# Substitution trials on an antibody Fv against a bacterial DUF1905 domain-containing protein

Target, a bacterial DUF1905 domain-containing protein (residues unprefixed): MKNEGMKFEFSAKPYHYSATEGMVGWVFVSLPKEISIDIRNIFKCLEEGWGRLKVTAIIGNTQWQTAIWFDTKQDTYLLPLKAAVRKKECIELNKPLQVIVCV

Starting Fv (heavy chain H: and light chain L:, each numbered sequentially): VH: EVQLVQSGAEVKKPGESLKISCKGSGYSFTSYIIGWVRQMPGKGLEWMGIIVPRHSIARYSPSFQGQVTISADKSISTAYLQWSSLKASDTAMYYCARARTMTYTLLSFAYWGQGTLVTVSS VL: QSVLTQPPSVSGAPGQRVTISCTGSSSNGIRFLGFHWYQQLPGTAPKLLIYGNDKRPSGVPDRFSGSKSGTSASLAITGLQSEDEADYYCQSREVNEPILVFGGGTKLTVL

This is the structural model for those sequences.
Amino acid sequence: MKNEGMKFEFSAKPYHYSATEGMVGWVFVSLPKEISIDIRNIFKCLEEGWGRLKVTAIIGNTQWQTAIWFDTKQDTYLLPLKAAVRKKECIELNKPLQVIVCV
Amino acid sequence: EVQLVQSGAEVKKPGESLKISCKGSGYSFTSYIIGWVRQMPGKGLEWMGIIVPRHSIARYSPSFQGQVTISADKSISTAYLQWSSLKASDTAMYYCARARTMTYTLLSFAYWGQGTLVTVSS
Amino acid sequence: QSVLTQPPSVSGAPGQRVTISCTGSSSNGIRFLGFHWYQQLPGTAPKLLIYGNDKRPSGVPDRFSGSKSGTSASLAITGLQSEDEADYYCQSREVNEPILVFGGGTKLTVL
């Protein structure tokens, strides 16, 4: 039941981003460009506004329903990492992280 | 244990419609891509397209875009290939095949149906 | 537009080694992701023989091996046996689109 759908596995380094100086930002991983192109070529018709695509994400022992957003500047999807997931899986910025995204 | 069972041979006339089927068993049907492959008599394999059964998303080879419809009914674990108007040049063996894994990146087909022979008399 | 070219036929005597080439070309410089090989015995459906350039599914003898160099792939069959007489197809995928391509096929004759 869980993990049903097309799986995309990759390694990425989490990074912090804030659009406004002084505000609490978000932690993301970028999906590799080749994987992002594959996902978009198949699933672009399922995208909602802002290039939002519903996915199931899996990191370590944590699986959750979330979304990825297409960044047209980099031609990659971005996956936000919620604080709860980062705490549970002891996720560190700028260190390689194994990620599965199911669409 | 994984099986793909295709519908039986068809003998048709030009202009007739046809829908052939591929029933998957022994695995989670919605978890894997199904592809369709044509083999004309004495010729090689031609990829026609794929279906992503979970979302009912079909993608086609440029050579077959607009020529056939690929679909699936996940409630009965069945993929379909259909024509609205057959031509004599549609005479061929048609295979369905299931992706080896749940991933797309290195898509290969590990499980194949027995084939459906379609004969369109001119 | 994207094409995988194979020799139409190859032959070898029992016990010998043969190779079958699969060369990719594209008018737009499109790259191929991974090469797979299929065996089709007369009157049967294709069978996956090699995937991911060089990996064998369970049940495929190790006398079948695959390799890749650039846009070309090669299938090698050692210790040739009469039951190896079949058609062999390479297959790959374009990097930027969900477009799969089969090679034209190679008839292997065992002398």

All structures and effects were predicted by computation, and none was measured experimentally.

Trial 1. H:I57T with H:Y104P was predicted to weaken binding relative to the starting design, which remained the incumbent. H:I57 had packed against F43, C45 and L46, and H:Y104 against M6, F8, D38 and I42. The variant could not be placed reliably on the target, so loss of hydrophobic contact was only a possible cause.

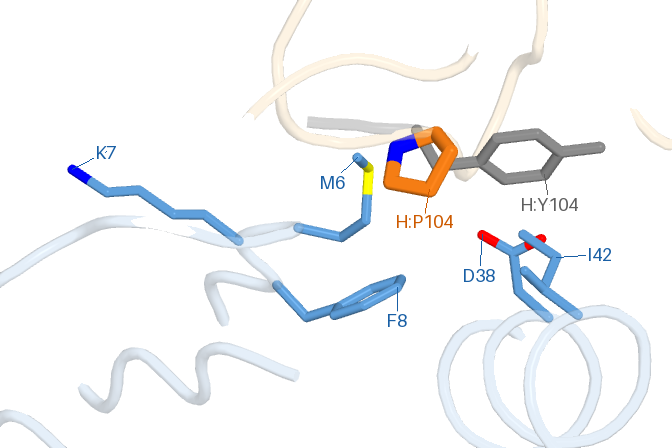
H:Y104P is shown with M6, K7, F8, D38 and I42, with the old side chain gray, the new one orange and target residues blue. Each close-up shows one of several predicted models, with close polar atoms joined by dashes; only those that persist from model to model count as bonds in the text.

Trial 2. Pairing H:V52L with H:Y104P left predicted binding about the same, and neither was kept. The proline retained only F8 and I42 of the tyrosine's partners. Meanwhile, H:L52 added I42 to the valine's contacts with M6 and F43, and H:T105 gained a hydrogen bond to D38. These gains may have offset the loss of the aromatic ring.

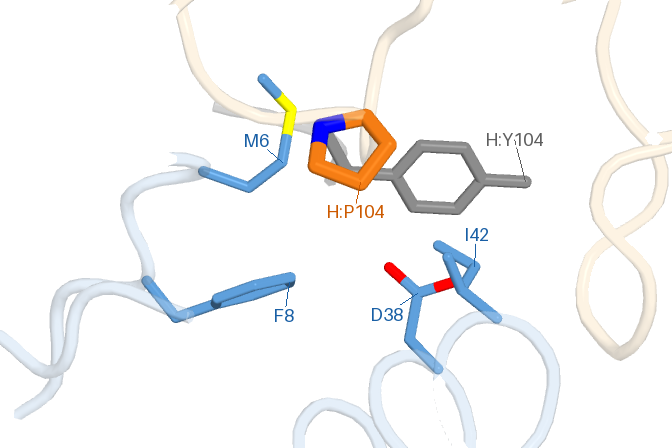
H:Y104P is shown with M6, F8, D38 and I42.

Trial 3. With H:T105K, predicted affinity increased, and the variant became the incumbent. This CDR-H3 threonine had only grazed D38, and the lysine made no persistent contact with the target. H:H55 also lost its hydrogen bond to the V103 backbone. The contacts did not explain the improvement.

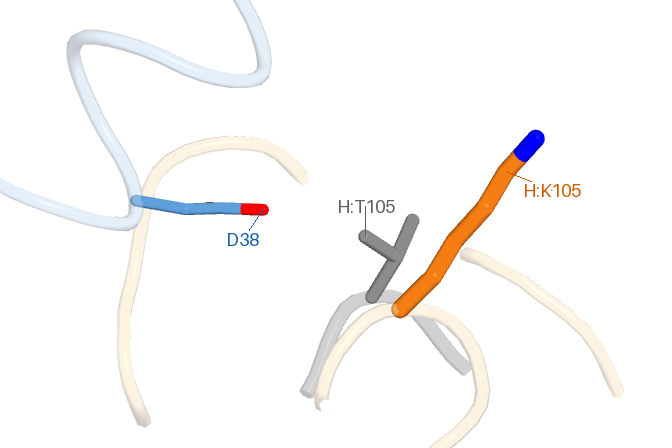
H:T105K is shown with D38.

Trial 4. H:M102R was predicted to strengthen binding greatly and was carried forward. The arginine kept the methionine's main-chain hydrogen bond with K7, added hydrogen bonds to N3 and the backbone of E4 and G5, and packed against E4 and K7. Further hydrogen bonds formed from H:T30 to E4, H:S31 to the G5 backbone and H:R54 to the V103 backbone. A long side chain with several donors probably suited the acceptors of the N3–G5 loop well enough to outweigh the like charge of K7 nearby.

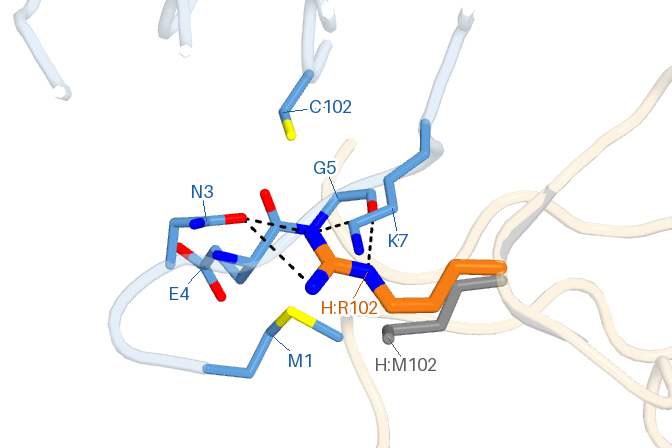
H:M102R is shown with M1, N3, E4, G5, K7 and C102.

Trial 5. H:I33M, in CDR-H1, made no appreciable difference to predicted affinity, and the incumbent was retained. Both side chains packed against M6, and methionine also reached I42. Either nonpolar residue appeared adequate to cover M6, and the extra reach brought no evident benefit.

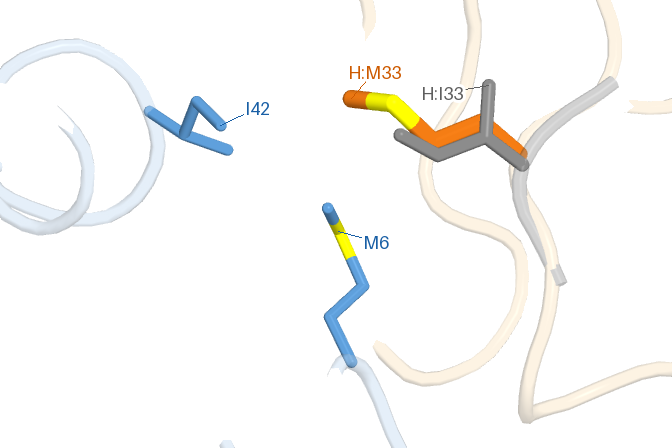
H:I33M is shown with M6 and I42.

Trial 6. After H:T103A and H:Y104L were introduced together, predicted binding was stronger, and both joined the incumbent. Leucine packed against M6, D38 and I42, as tyrosine had, while position H:103 went from brushing K7 to brushing M6 and K7. L:P98 gained contact with I42, although H:R102 lost its hydrogen bond to the E4 backbone. The smaller leucine may have let the light chain settle against the helix bearing I42, but the two substitutions were not separated.

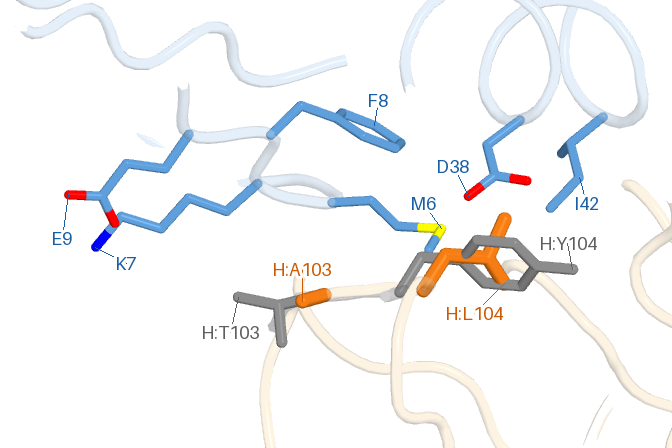
H:Y104L and H:T103A are shown with M6, K7, F8, E9, D38 and I42.

Trial 7. H:R54Y decreased predicted affinity and was discarded. This CDR-H2 arginine had formed a salt bridge with E4 and hydrogen bonds to the backbone of E4 and V103. Tyrosine merely lay against E4 and G5, and the bond from H:S31 to G5 disappeared. Aromatic packing seemed a poor replacement for a charged donor beside the acidic E4.

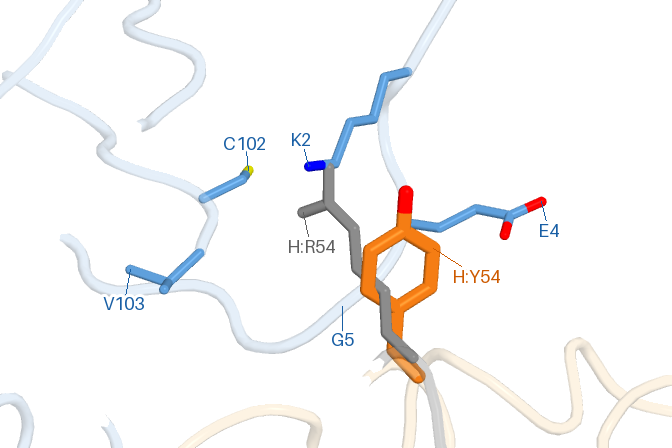
H:R54Y is shown with K2, E4, G5, C102 and V103.

Trial 8. With H:I57H, predicted binding was much weaker, so isoleucine stayed. It had contacted I42, F43, C45 and L46 on a helical part of the target, whereas histidine reached only C45 and L46. A flat, polar ring probably fitted this hydrophobic patch less well than a branched aliphatic side chain.

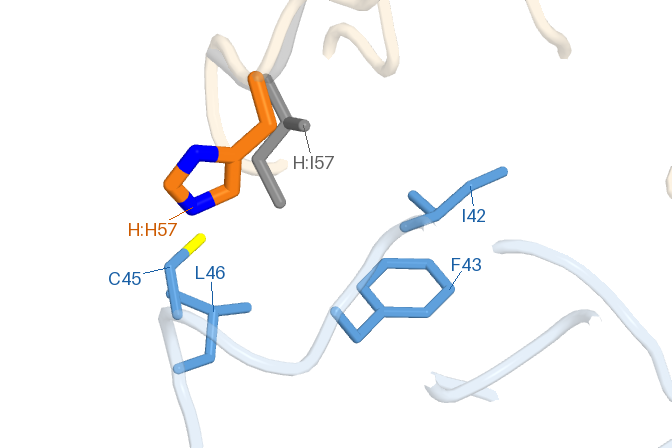
H:I57H is shown with I42, F43, C45 and L46.

Trial 9. The combination of H:I33F and H:R102V sharply decreased predicted affinity and was not adopted. Phenylalanine kept contact with M6 and added I42. Valine packed against M6 but lost the arginine's hydrogen bonds to N3, G5 and K7. E4 also lost its hydrogen bond from H:T30 and its salt bridge with H:R54, and H:L104 came away from M6. Disruption of the polar network was a likely cause, although the bulkier phenylalanine may have contributed.

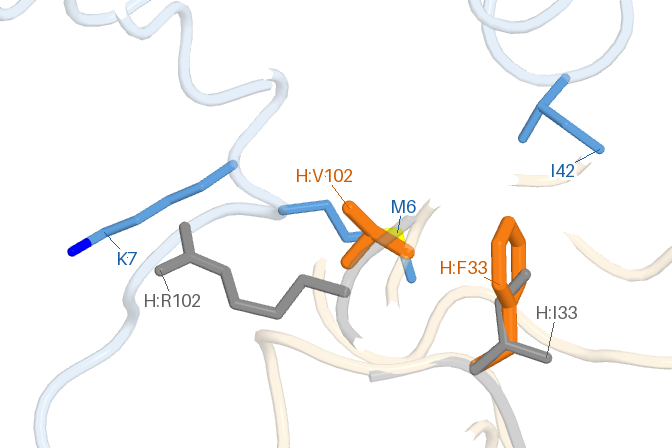
H:R102V and H:I33F are shown with M6, K7 and I42, with the old binder superposed on the new pose.

Trial 10. H:T30N together with H:R102S was predicted to weaken binding greatly, leaving the incumbent in place. Asparagine lost the threonine's hydrogen bond to E4 and only skimmed the loop. Serine preserved the main-chain bond with K7 but was presumably too short to reach N3 and G5. H:R54 lost both its salt bridge and its bond to V103. The result again suggested a need to grip the loop, without isolating either substitution.

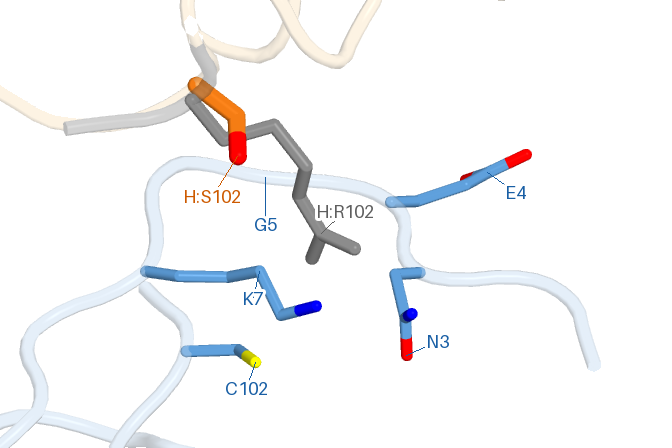
H:R102S is shown with N3, E4, G5, K7 and C102.

Trial 11. For H:L104M with L:R93L, predicted binding was far weaker, and the pair was rejected. In the incumbent, H:L104 packed against M6, D38 and I42, and L:R93 in CDR-L3 formed a salt bridge with D38. Leucine could not supply that charge, but no dependable binding geometry emerged for the variant, and the share of each substitution remained unknown.

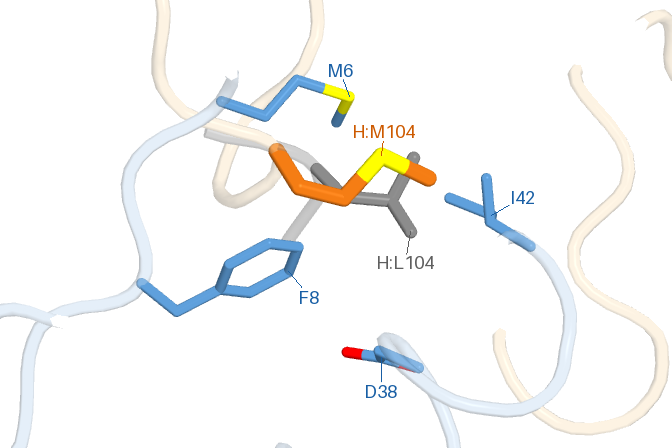
H:L104M is shown with M6, F8, D38 and I42.

Trial 12. When H:R102Y was combined with H:L104K, predicted affinity decreased steeply, and the incumbent stood. The binder shifted on the target. Tyrosine packed against F8 and E9 and hydrogen-bonded to E9, in place of the arginine's bonds to N3, G5 and K7. Lysine left M6, D38 and I42 for a glancing contact with E34. The H:T30 hydrogen bond and H:R54 salt bridge to E4 were lost, as was H:V52 packing against M6. The new contacts apparently could not compensate for disturbing both polar and hydrophobic regions.

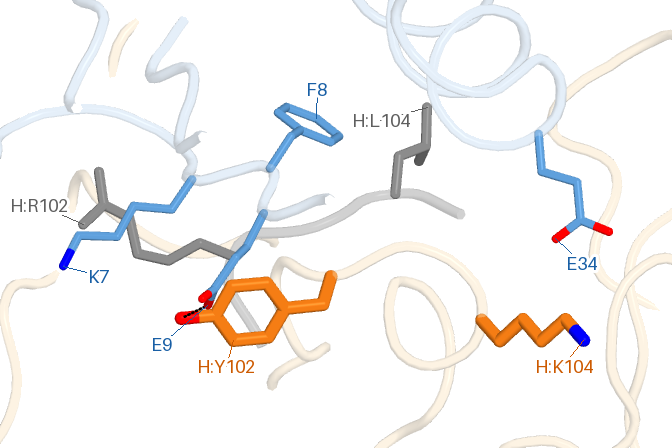
H:R102Y and H:L104K are shown with K7, F8, E9 and E34, with the old binder superposed on the new pose.

Trial 13. H:I57V left predicted binding essentially unchanged and was not carried forward. Valine kept I42, C45 and L46 but lost F43, and H:L104 lost contact with I42. Set beside the histidine result, this suggested that branched aliphatic character mattered more here than reaching F43.

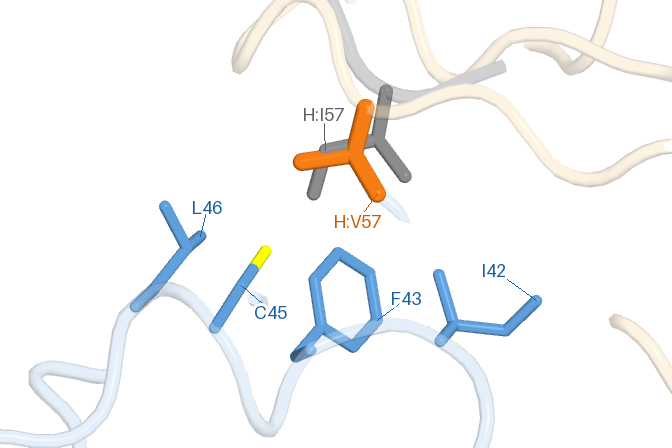
H:I57V is shown with I42, F43, C45 and L46.

Trial 14. H:L104R was predicted to weaken binding severely, and leucine was retained. Arginine still packed against M6 and I42 and even formed a salt bridge with D38, while L:P98 lost contact with I42. Burying a large charged group beside nonpolar residues may have cost more than the bridge returned, particularly as D38 already had a partner in L:R93.

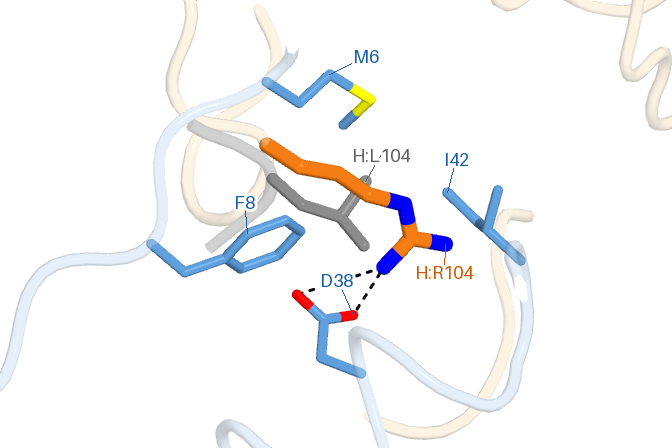
H:L104R is shown with M6, F8, D38 and I42.

Trial 15. With H:T30K and H:H55Y, predicted affinity decreased, and neither was kept. Lysine lost the threonine's hydrogen bond to E4, while tyrosine packed against F43, L46 and V103 as histidine had. H:S28 and H:S31 gained hydrogen bonds to E4 and its backbone, respectively, but H:S31 lost its bond to G5 and H:R54 disengaged from V103. Either larger side chain could have caused this apparently unfavorable rearrangement.

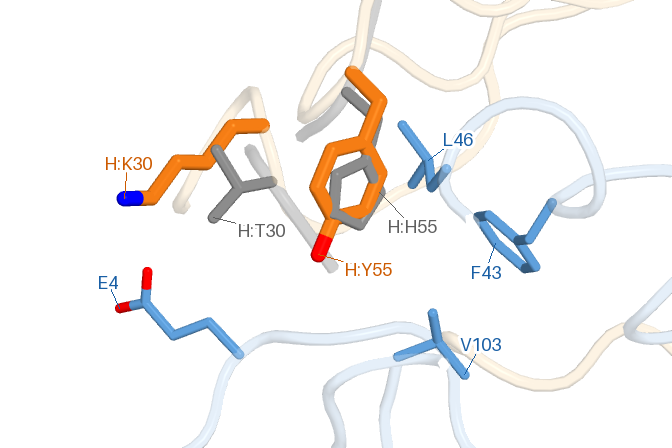
H:H55Y and H:T30K are shown with E4, F43, L46 and V103.

The best design overall was the incumbent from trial 6, carrying H:M102R, H:T103A, H:Y104L and H:T105K. Its predicted binding was much stronger than that of the starting design, and its interface was modelled with confidence.

Final Fv: VH: EVQLVQSGAEVKKPGESLKISCKGSGYSFTSYIIGWVRQMPGKGLEWMGIIVPRHSIARYSPSFQGQVTISADKSISTAYLQWSSLKASDTAMYYCARARTRALKLLSFAYWGQGTLVTVSS VL: QSVLTQPPSVSGAPGQRVTISCTGSSSNGIRFLGFHWYQQLPGTAPKLLIYGNDKRPSGVPDRFSGSKSGTSASLAITGLQSEDEADYYCQSREVNEPILVFGGGTKLTVL

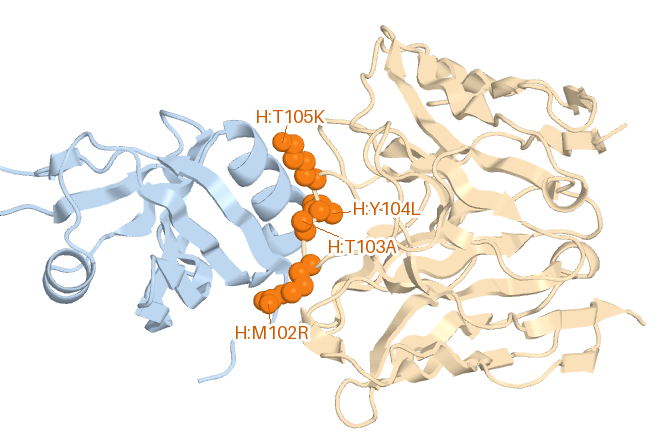
The final complex is shown with the target pale blue, the binder pale orange and the side chains that differ from the start as orange spheres.

The predictions favored a binder that met the N3–G5 loop with hydrogen-bond donors: arginine at H:102 and H:54, supported by H:T30 and H:S31. Against M6 and the helical patch of I42, F43, C45 and L46, they favored aliphatic side chains, namely isoleucine or valine at H:57 and leucine at H:104, the latter introduced alongside H:A103. Isoleucine and methionine served about equally at H:33. H:V52 and H:H55 completed the packing, L:R93 paired with D38, and H:R59, L:N96 and L:P98 engaged N41, although none of these was tested alone. Lysine was preferred to threonine at H:105 for no visible reason. The predictions disfavored tyrosine at H:54, histidine at H:57 and arginine at H:104, even with its added salt bridge, as well as every paired substitution that removed H:R102.